Design review of an antibody Fv against a Companilactobacillus bacteriocin immunity protein

The starting design is an antibody Fv that meets a bacteriocin immunity protein from Companilactobacillus mainly through its heavy-chain loops. Every effect reported here rests on a computed assessment of a predicted interface, so neither structures nor outcomes are measured.

Target, possibly one domain of the protein: MKYNKETADKILKLTNECLDDPEISSDEKLNSLLGELNQKVKYQKRFKNSTGLRKQVGKYVRKHGFQMPQKLSDLLEALSEANANSGSKRNWLSGFQN

Starting design: VH: QVQLQESGPGLVKPSETLSLTCTVSGGSSITVRSLWGWIRQPPGKGLEWIGSIDFSVLTLYNPSLKSRVTISVDTSKNQFSLKMNSMTAADTAVYYCARILATRRENSPQQSDLLFAYWGQGTLVTVSS VL: QSALTQPPSVSGAPGQRVAISCTGSSANIGLRSSVHWYQQLPRTAPKLLIYGNSKRPSGVPDRFSGSQSGTSASLVITGLQPEDEADYFCQSFDRNRDVFVFGTGTKVTVL

Numbering is sequential along each chain, not by an antibody scheme. In CDR-H2, heavy-chain F55, S56 and L58 lie along the target helix carrying R54, V57, G58, K59 and R62, while T59 and L60 meet R62. CDR-H3 hydrogen-bonds to the adjoining target loop at G65, F66 and Q67. Heavy-chain L60, S112 and L114 and light-chain F93 surround target F66. In CDR-H1, heavy-chain V32 rests on target M68 and S73, and R33 bonds to the M68 backbone. Heavy-chain W36 and V73 touch F96 in the target's tail.

Candidate 1. The substitutions are heavy-chain V57->I + L60->I + S112->V. In CDR-H2, V57 has no stable contact and L60 rests on target R62 and F66; in CDR-H3, S112 hydrogen-bonds to the target backbone at G65 and F66. These changes are predicted to weaken binding, and the starting design remains the current lead. No reliable pose emerges. Valine lacks serine's hydroxyl and so may forfeit a bond, but the three effects cannot be separated.

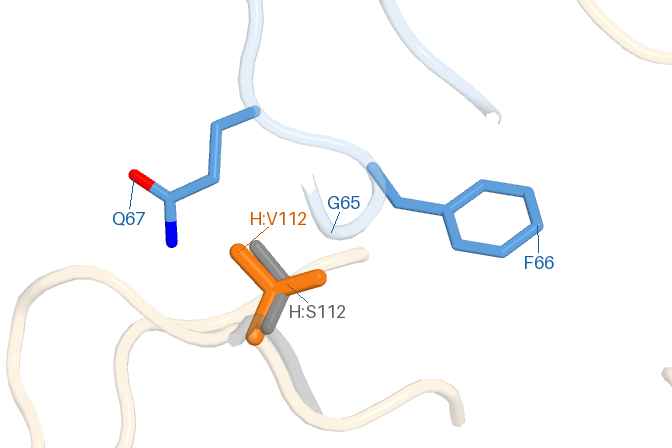
Heavy-chain S112->V, overlaid on the earlier pose near target G65, F66 and Q67, with the old side chain gray, the new one orange and target residues blue. Throughout, dashed lines are the polar contacts of just the one model drawn; the text follows the consensus of the predictions, so the two can differ.

Candidate 2. Heavy-chain S56->I + L58->I + A102->L alters two CDR-H2 residues, S56 against target R54 and L58 against G58 and K59, plus a CDR-H3 alanine that grazes F66. Predicted binding deteriorates versus the current lead, which stays. The placement becomes uncertain. Isoleucine branches close to the backbone and may fit poorly against the helix, though the larger residue at 102 could also be responsible.

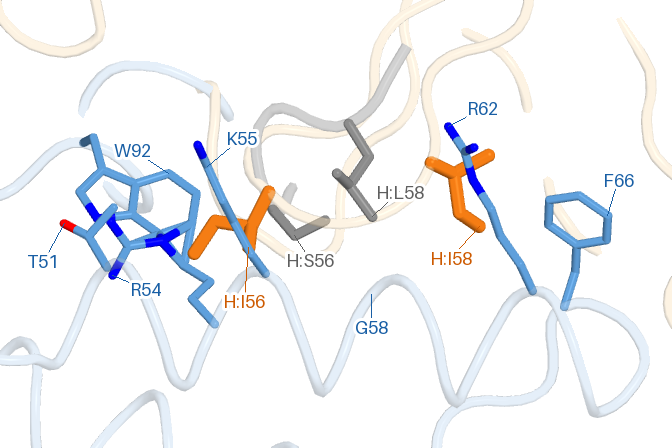
Heavy-chain L58->I and S56->I, overlaid on the earlier pose near target R54, K55, G58 and R62.

Candidate 3. Heavy-chain F55->W + S56->L + L60->I falls entirely within CDR-H2. F55 lies against target R54, V57, G58 and M68, S56 against R54, and L60 against R62 and F66. According to the prediction, the set makes the binder far worse at holding the target, and it is dropped. The model finds no dependable arrangement. Added bulk at two neighbouring positions may crowd the helix face.

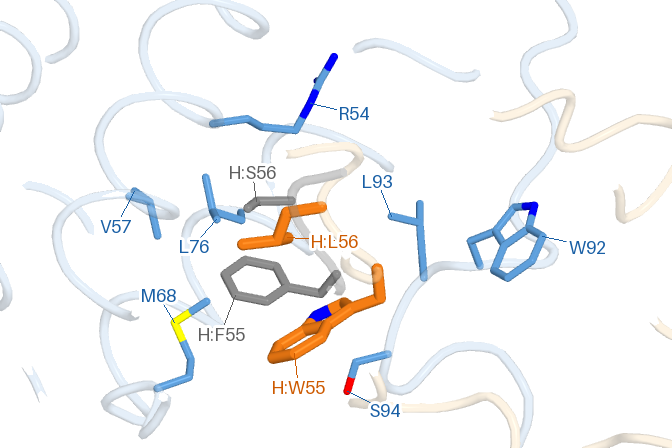
Heavy-chain F55->W and S56->L, with target R54, V57, M68 and L76.

Candidate 4. Heavy-chain S56->E + P109->L + S112->V replaces the serine beside target R54 and two CDR-H3 residues: P109, whose backbone bonds to target Q67, and S112, which bonds to G65 and F66. The combination is expected to weaken binding and is not kept. With no trustworthy pose, there is no evidence that the glutamate pairs with R54. Losing both proline's rigidity and serine's hydroxyl could unsettle CDR-H3.

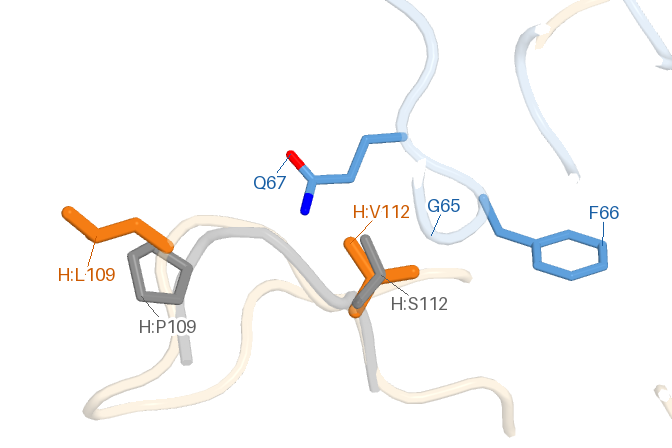
Heavy-chain S112->V and P109->L, with target G65, F66 and Q67.

Candidate 5. Heavy-chain Q110->D changes a CDR-H3 residue that only brushes target H64, G65 and Q67. Modelled binding holds about steady, and the current lead is unchanged. Aspartate makes the same light contacts, suggesting that its charge finds no partner. The pose shifts: heavy-chain V32 reaches target L76, the heavy-chain Q111 backbone bonds to target Q67, and heavy-chain V73 leaves target F96.

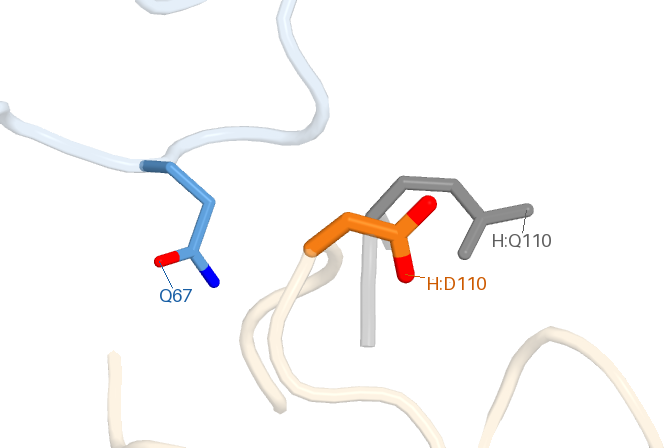
Heavy-chain Q110->D beside target Q67.

Candidate 6. Heavy-chain F55->I acts alone on the CDR-H2 ring covering target R54, V57, G58 and M68. The prediction has the binder worse at holding the target, so phenylalanine stays. No convincing pose remains. Isoleucine is also hydrophobic, so the site probably needs the ring's reach and flat shape. Glycine's lack of a side chain at target G58 would let such a ring lie close.

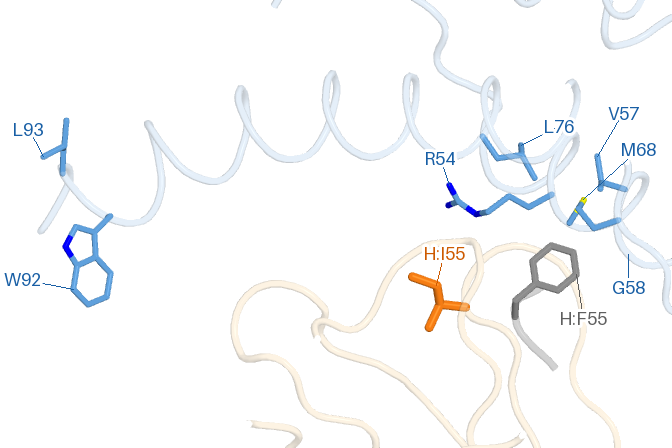
Heavy-chain F55->I, with target R54, V57, G58 and M68.

Candidate 7. Heavy-chain L60->D puts an acid in CDR-H2 where leucine rests on target R62 and F66. The substitution is predicted to strengthen binding, and this becomes the current lead. D60 forms a salt bridge with R62, and in the shifted pose heavy-chain D54 forms another. Heavy-chain V32 gains target L76 and heavy-chain L58 gains K55, while the heavy-chain T59 bond to R62 and V73 contact with F96 disappear. Pairing the arginine's charge appears to be worth more than covering it with a nonpolar side chain.

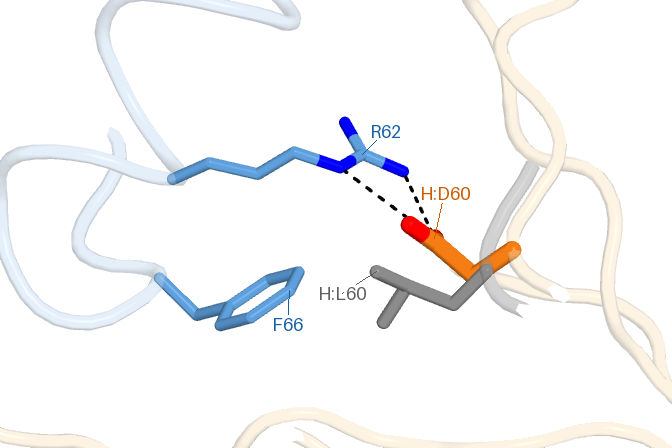
Heavy-chain L60->D, with target R62 and F66.

Candidate 8. Heavy-chain G27->Y + L35->V modifies CDR-H1, where G27 skims target Q97 and N98 and L35 presses on F66. Computed binding deteriorates versus the current lead, and neither change is kept. Y27 merely grazes target G95, and V35 has no stable contact. Heavy-chain L58 loses target K55 and heavy-chain P109 loses its bond to Q67, although S112 gains one to the G65 backbone. Valine may be too short to reach F66, but it is not tested alone.

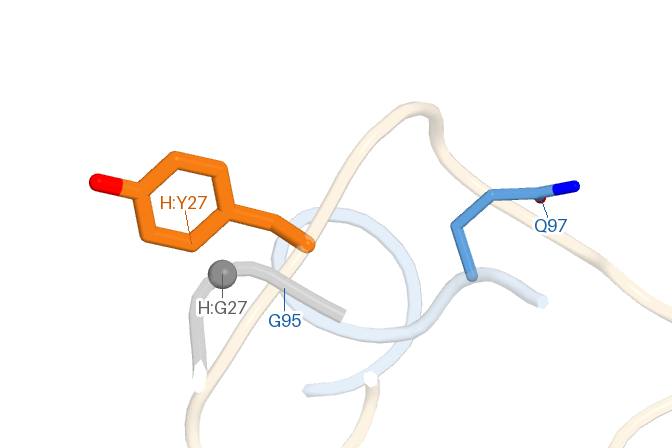
Heavy-chain G27->Y, with target G95 and Q97.

Candidate 9. In heavy-chain S28->G + L58->F, the CDR-H1 serine shares a backbone hydrogen bond with target Q97, and the CDR-H2 leucine spans K55, G58, K59 and R62. According to the prediction, the pair makes the binder far worse at holding the target, and it is set aside. The complex has no well-defined pose. A rigid ring may not fit where leucine does, and glycine may loosen CDR-H1.

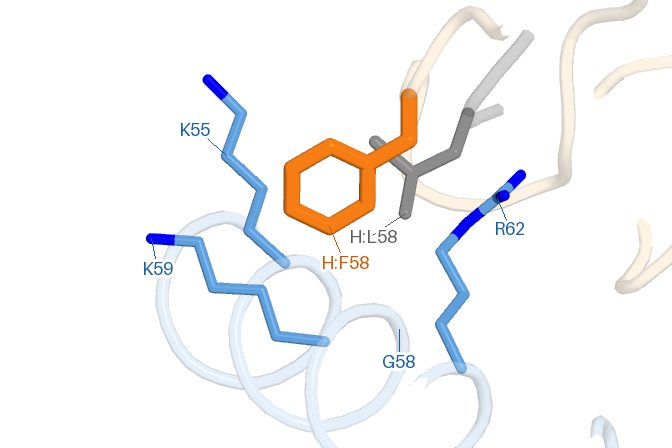
Heavy-chain L58->F, with target K55, G58, K59 and R62.

Candidate 10. Heavy-chain I30->M + L58->Y changes the CDR-H1 residue resting on target F96 and the same leucine over K55, G58, K59 and R62. The pair is predicted to weaken binding greatly, leaving the current lead in place. The model cannot place the binder with confidence. The aromatic residue at 58 is again a suspect, although methionine's share is unknown.

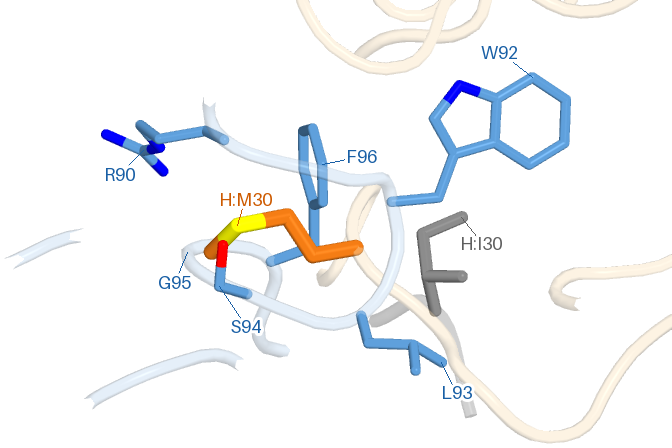
Heavy-chain I30->M, overlaid on the earlier pose near target W92, L93 and F96.

Candidate 11. Heavy-chain T31->S + Q111->R + light-chain D98->Q involves three peripheral residues. T31 in CDR-H1 brushes target L93, Q111 in CDR-H3 brushes G65 and Q67, and D98 in CDR-L3 has no stable contact. Predicted binding improves greatly, and all three pass into the new current lead. The R111 backbone bonds to target Q67, Q98 grazes R62, and S31 makes no lasting contact. Heavy-chain S56 loses target R54, and heavy-chain S112 loses a bond to Q67. These small exchanges do not explain so large a gain, and no single substitution can take the credit.

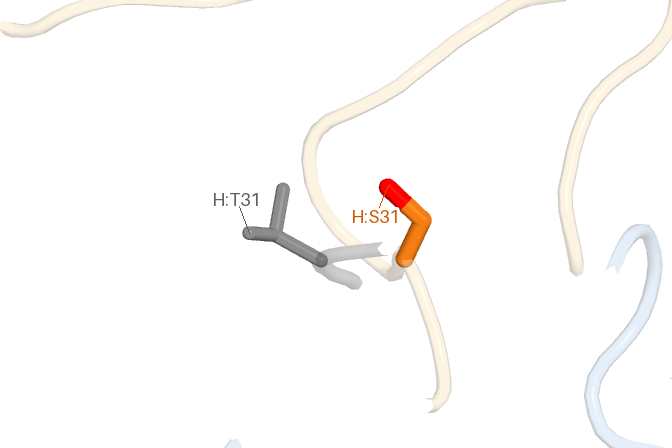
Heavy-chain T31->S, with no target residue close enough to draw.

Candidate 12. Heavy-chain F55->M replaces the CDR-H2 ring, which now touches target L76 and S94 as well as R54, V57, G58 and M68. In the model, the binder becomes far worse at holding the target, so the current lead stands. No credible pose is found. Methionine offers length and hydrophobicity, but its flexible chain presumably cannot stand in for a broad, rigid face.

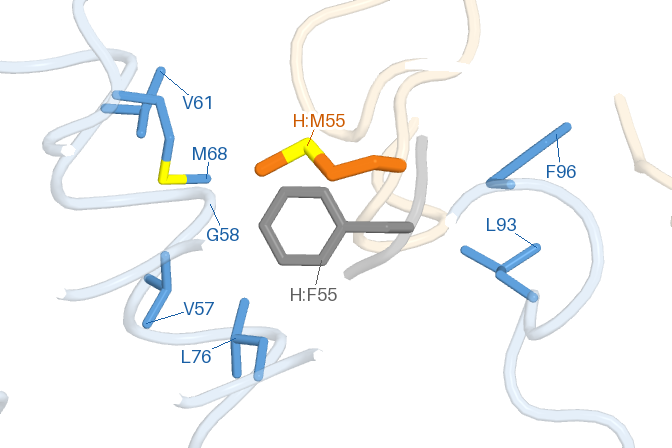
Heavy-chain F55->M, with target V57, G58, M68 and L76.

Candidate 13. Heavy-chain D60->Y + S108->T changes the CDR-H2 aspartate paired with target R62 and a CDR-H3 serine that skims Q67. The pair is expected to weaken binding sharply and is discarded. Y60 hydrogen-bonds to R62 and lies against it and F66, T108 has no stable contact, and heavy-chain I30 gains target W92. However, both salt bridges to R62 are gone, including that from heavy-chain D54. Their loss is the likeliest cause, consistent with the earlier advantage of aspartate over leucine.

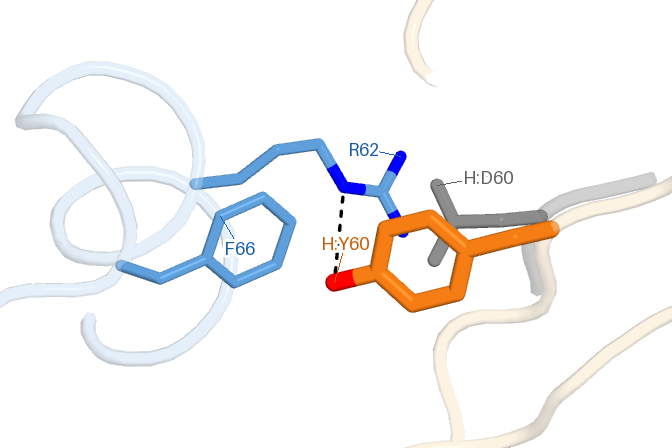
Heavy-chain D60->Y, with target R62 and F66.

Candidate 14. Heavy-chain L58->W enlarges the CDR-H2 side chain over target K55, G58, K59 and R62. Computed binding deteriorates steeply versus the current lead, and leucine is retained. The pose is no longer dependable. This isolated change supports the inference that the space between the target's long basic side chains is too tight for an aromatic ring.

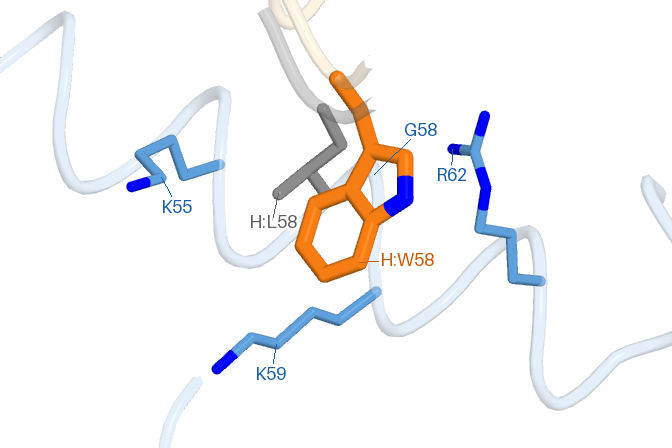
Heavy-chain L58->W, with target K55, G58, K59 and R62.

Candidate 15. Heavy-chain S28->G + F55->V alters a CDR-H1 serine, now just touching target R90, and the CDR-H2 ring on the patch around V57, G58 and M68. According to the prediction, the binder is far worse at holding the target, and the pair is dropped. Its placement is unresolved. Valine probably leaves the patch underfilled, though glycine may contribute too.

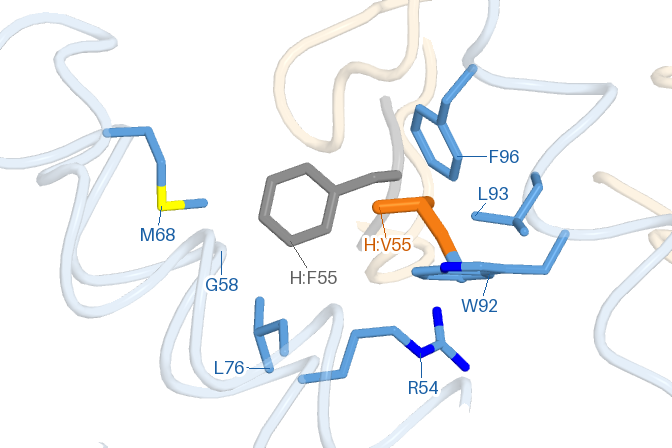
Heavy-chain F55->V, with target R54, G58, M68 and L76.

Candidate 16. The substitutions are heavy-chain I30->L + Q110->R + R111->P. I30 in CDR-H1 lightly touches target E77, S80, R90, W92 and G95. In CDR-H3, Q110 brushes target H64, G65 and Q67, and the R111 backbone bonds to Q67. The set is predicted to weaken binding greatly and is not adopted. No reliable complex emerges. Proline restricts the backbone and lacks an amide hydrogen, which could disrupt CDR-H3, but its effect is not isolated.

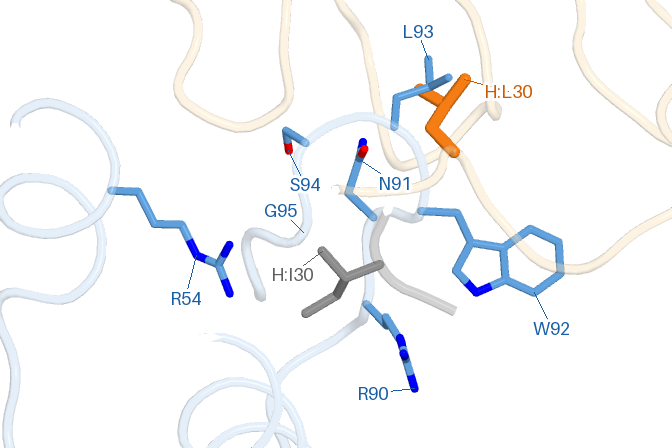
Heavy-chain I30->L, overlaid on the earlier pose near target R54, R90, W92 and G95.

Candidate 17. Heavy-chain S29->V + R33->G changes CDR-H1. S29 grazes target R90, while R33 lies on M68 and hydrogen-bonds to its backbone and to Q70. Modelled binding improves, and this becomes the current lead. V29 has no stable contact, and G33 only skims M68. The pose shifts so that the heavy-chain I30 backbone bonds to target R54, heavy-chain V32 trades M68 for E77, and heavy-chain S56 regains R54. Removing the long arginine may let the loop settle more favorably, although valine could play a part.

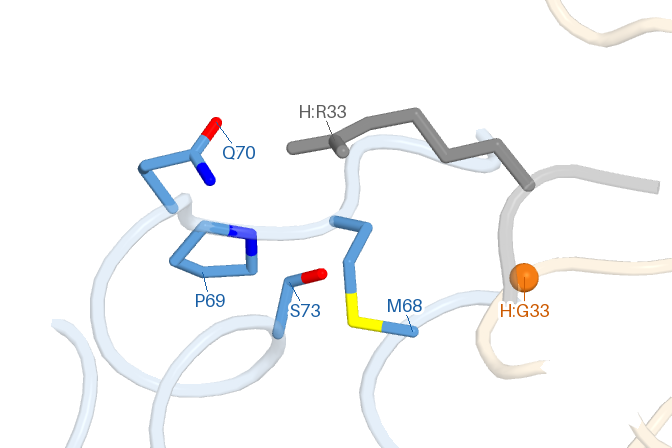
Heavy-chain R33->G, with target M68, P69, Q70 and S73.

Candidate 18. Heavy-chain L58->Q places a polar side chain of similar size in CDR-H2, where leucine covers target K55, G58, K59 and R62. The prediction makes the binder worse at holding the target, so the current lead stays. Q58 keeps only R62, the pose shifts, and heavy-chain S56 loses target R54. Despite the surrounding charges, this spot seems to suit a nonpolar group lying against the hydrocarbon stems of the lysines and arginine.

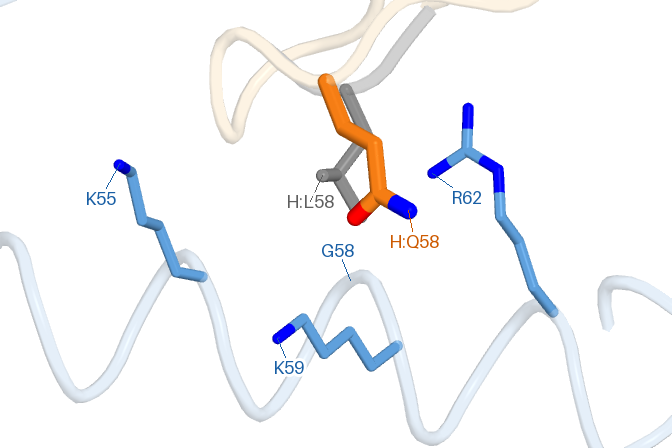
Heavy-chain L58->Q, with target K55, G58, K59 and R62.

The best design overall is candidate 17, which carries heavy-chain S29->V + T31->S + R33->G + L60->D + Q111->R and light-chain D98->Q. Its predicted binding is far better than that of the starting design, and its interface is modelled with confidence.

Final design: VH: QVQLQESGPGLVKPSETLSLTCTVSGGSVISVGSLWGWIRQPPGKGLEWIGSIDFSVLTDYNPSLKSRVTISVDTSKNQFSLKMNSMTAADTAVYYCARILATRRENSPQRSDLLFAYWGQGTLVTVSS VL: QSALTQPPSVSGAPGQRVAISCTGSSANIGLRSSVHWYQQLPRTAPKLLIYGNSKRPSGVPDRFSGSQSGTSASLVITGLQPEDEADYFCQSFDRNRQVFVFGTGTKVTVL

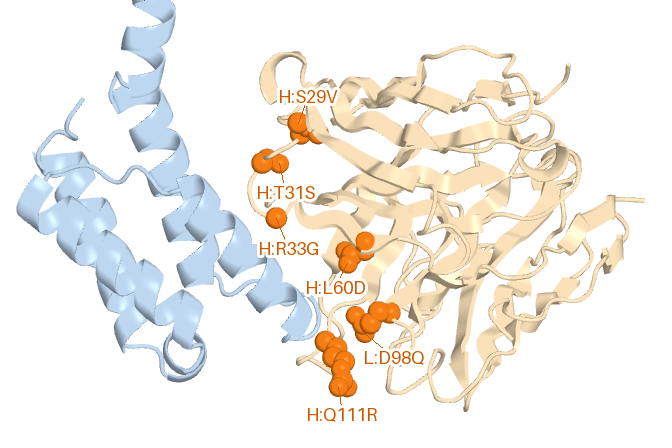
The whole final complex, with the target pale blue, the binder pale orange and side chains that differ from the start as orange spheres.

The predictions favor a binder that grips the target helix from R54 to R62 and the loop that follows. On the helix, they favor phenylalanine at heavy-chain 55 over target V57, G58 and M68, leucine at heavy-chain 58 among target K55, G58, K59 and R62, and aspartates at heavy-chain 54 and 60 paired with R62. Target R54 meets the backbones of heavy-chain I30 and F55, along with the small S56. On the loop, heavy-chain L35 and L114 give target F66 nonpolar cover, S112 bonds to the target backbone at G65 and F66, and R111 rests on G65. Heavy-chain V32 adds a compact contact with target S73, L76 and E77, and the bonds of heavy-chain R33 appear dispensable.

The predictions argue against aliphatic replacements at heavy-chain 55, bulky aromatics or glutamine at 58, and giving up the acid at 60. Tryptophan at 55, larger residues at 56, valine at 35 or 112 and proline at 111 fare poorly only alongside other substitutions, so those cautions are less certain.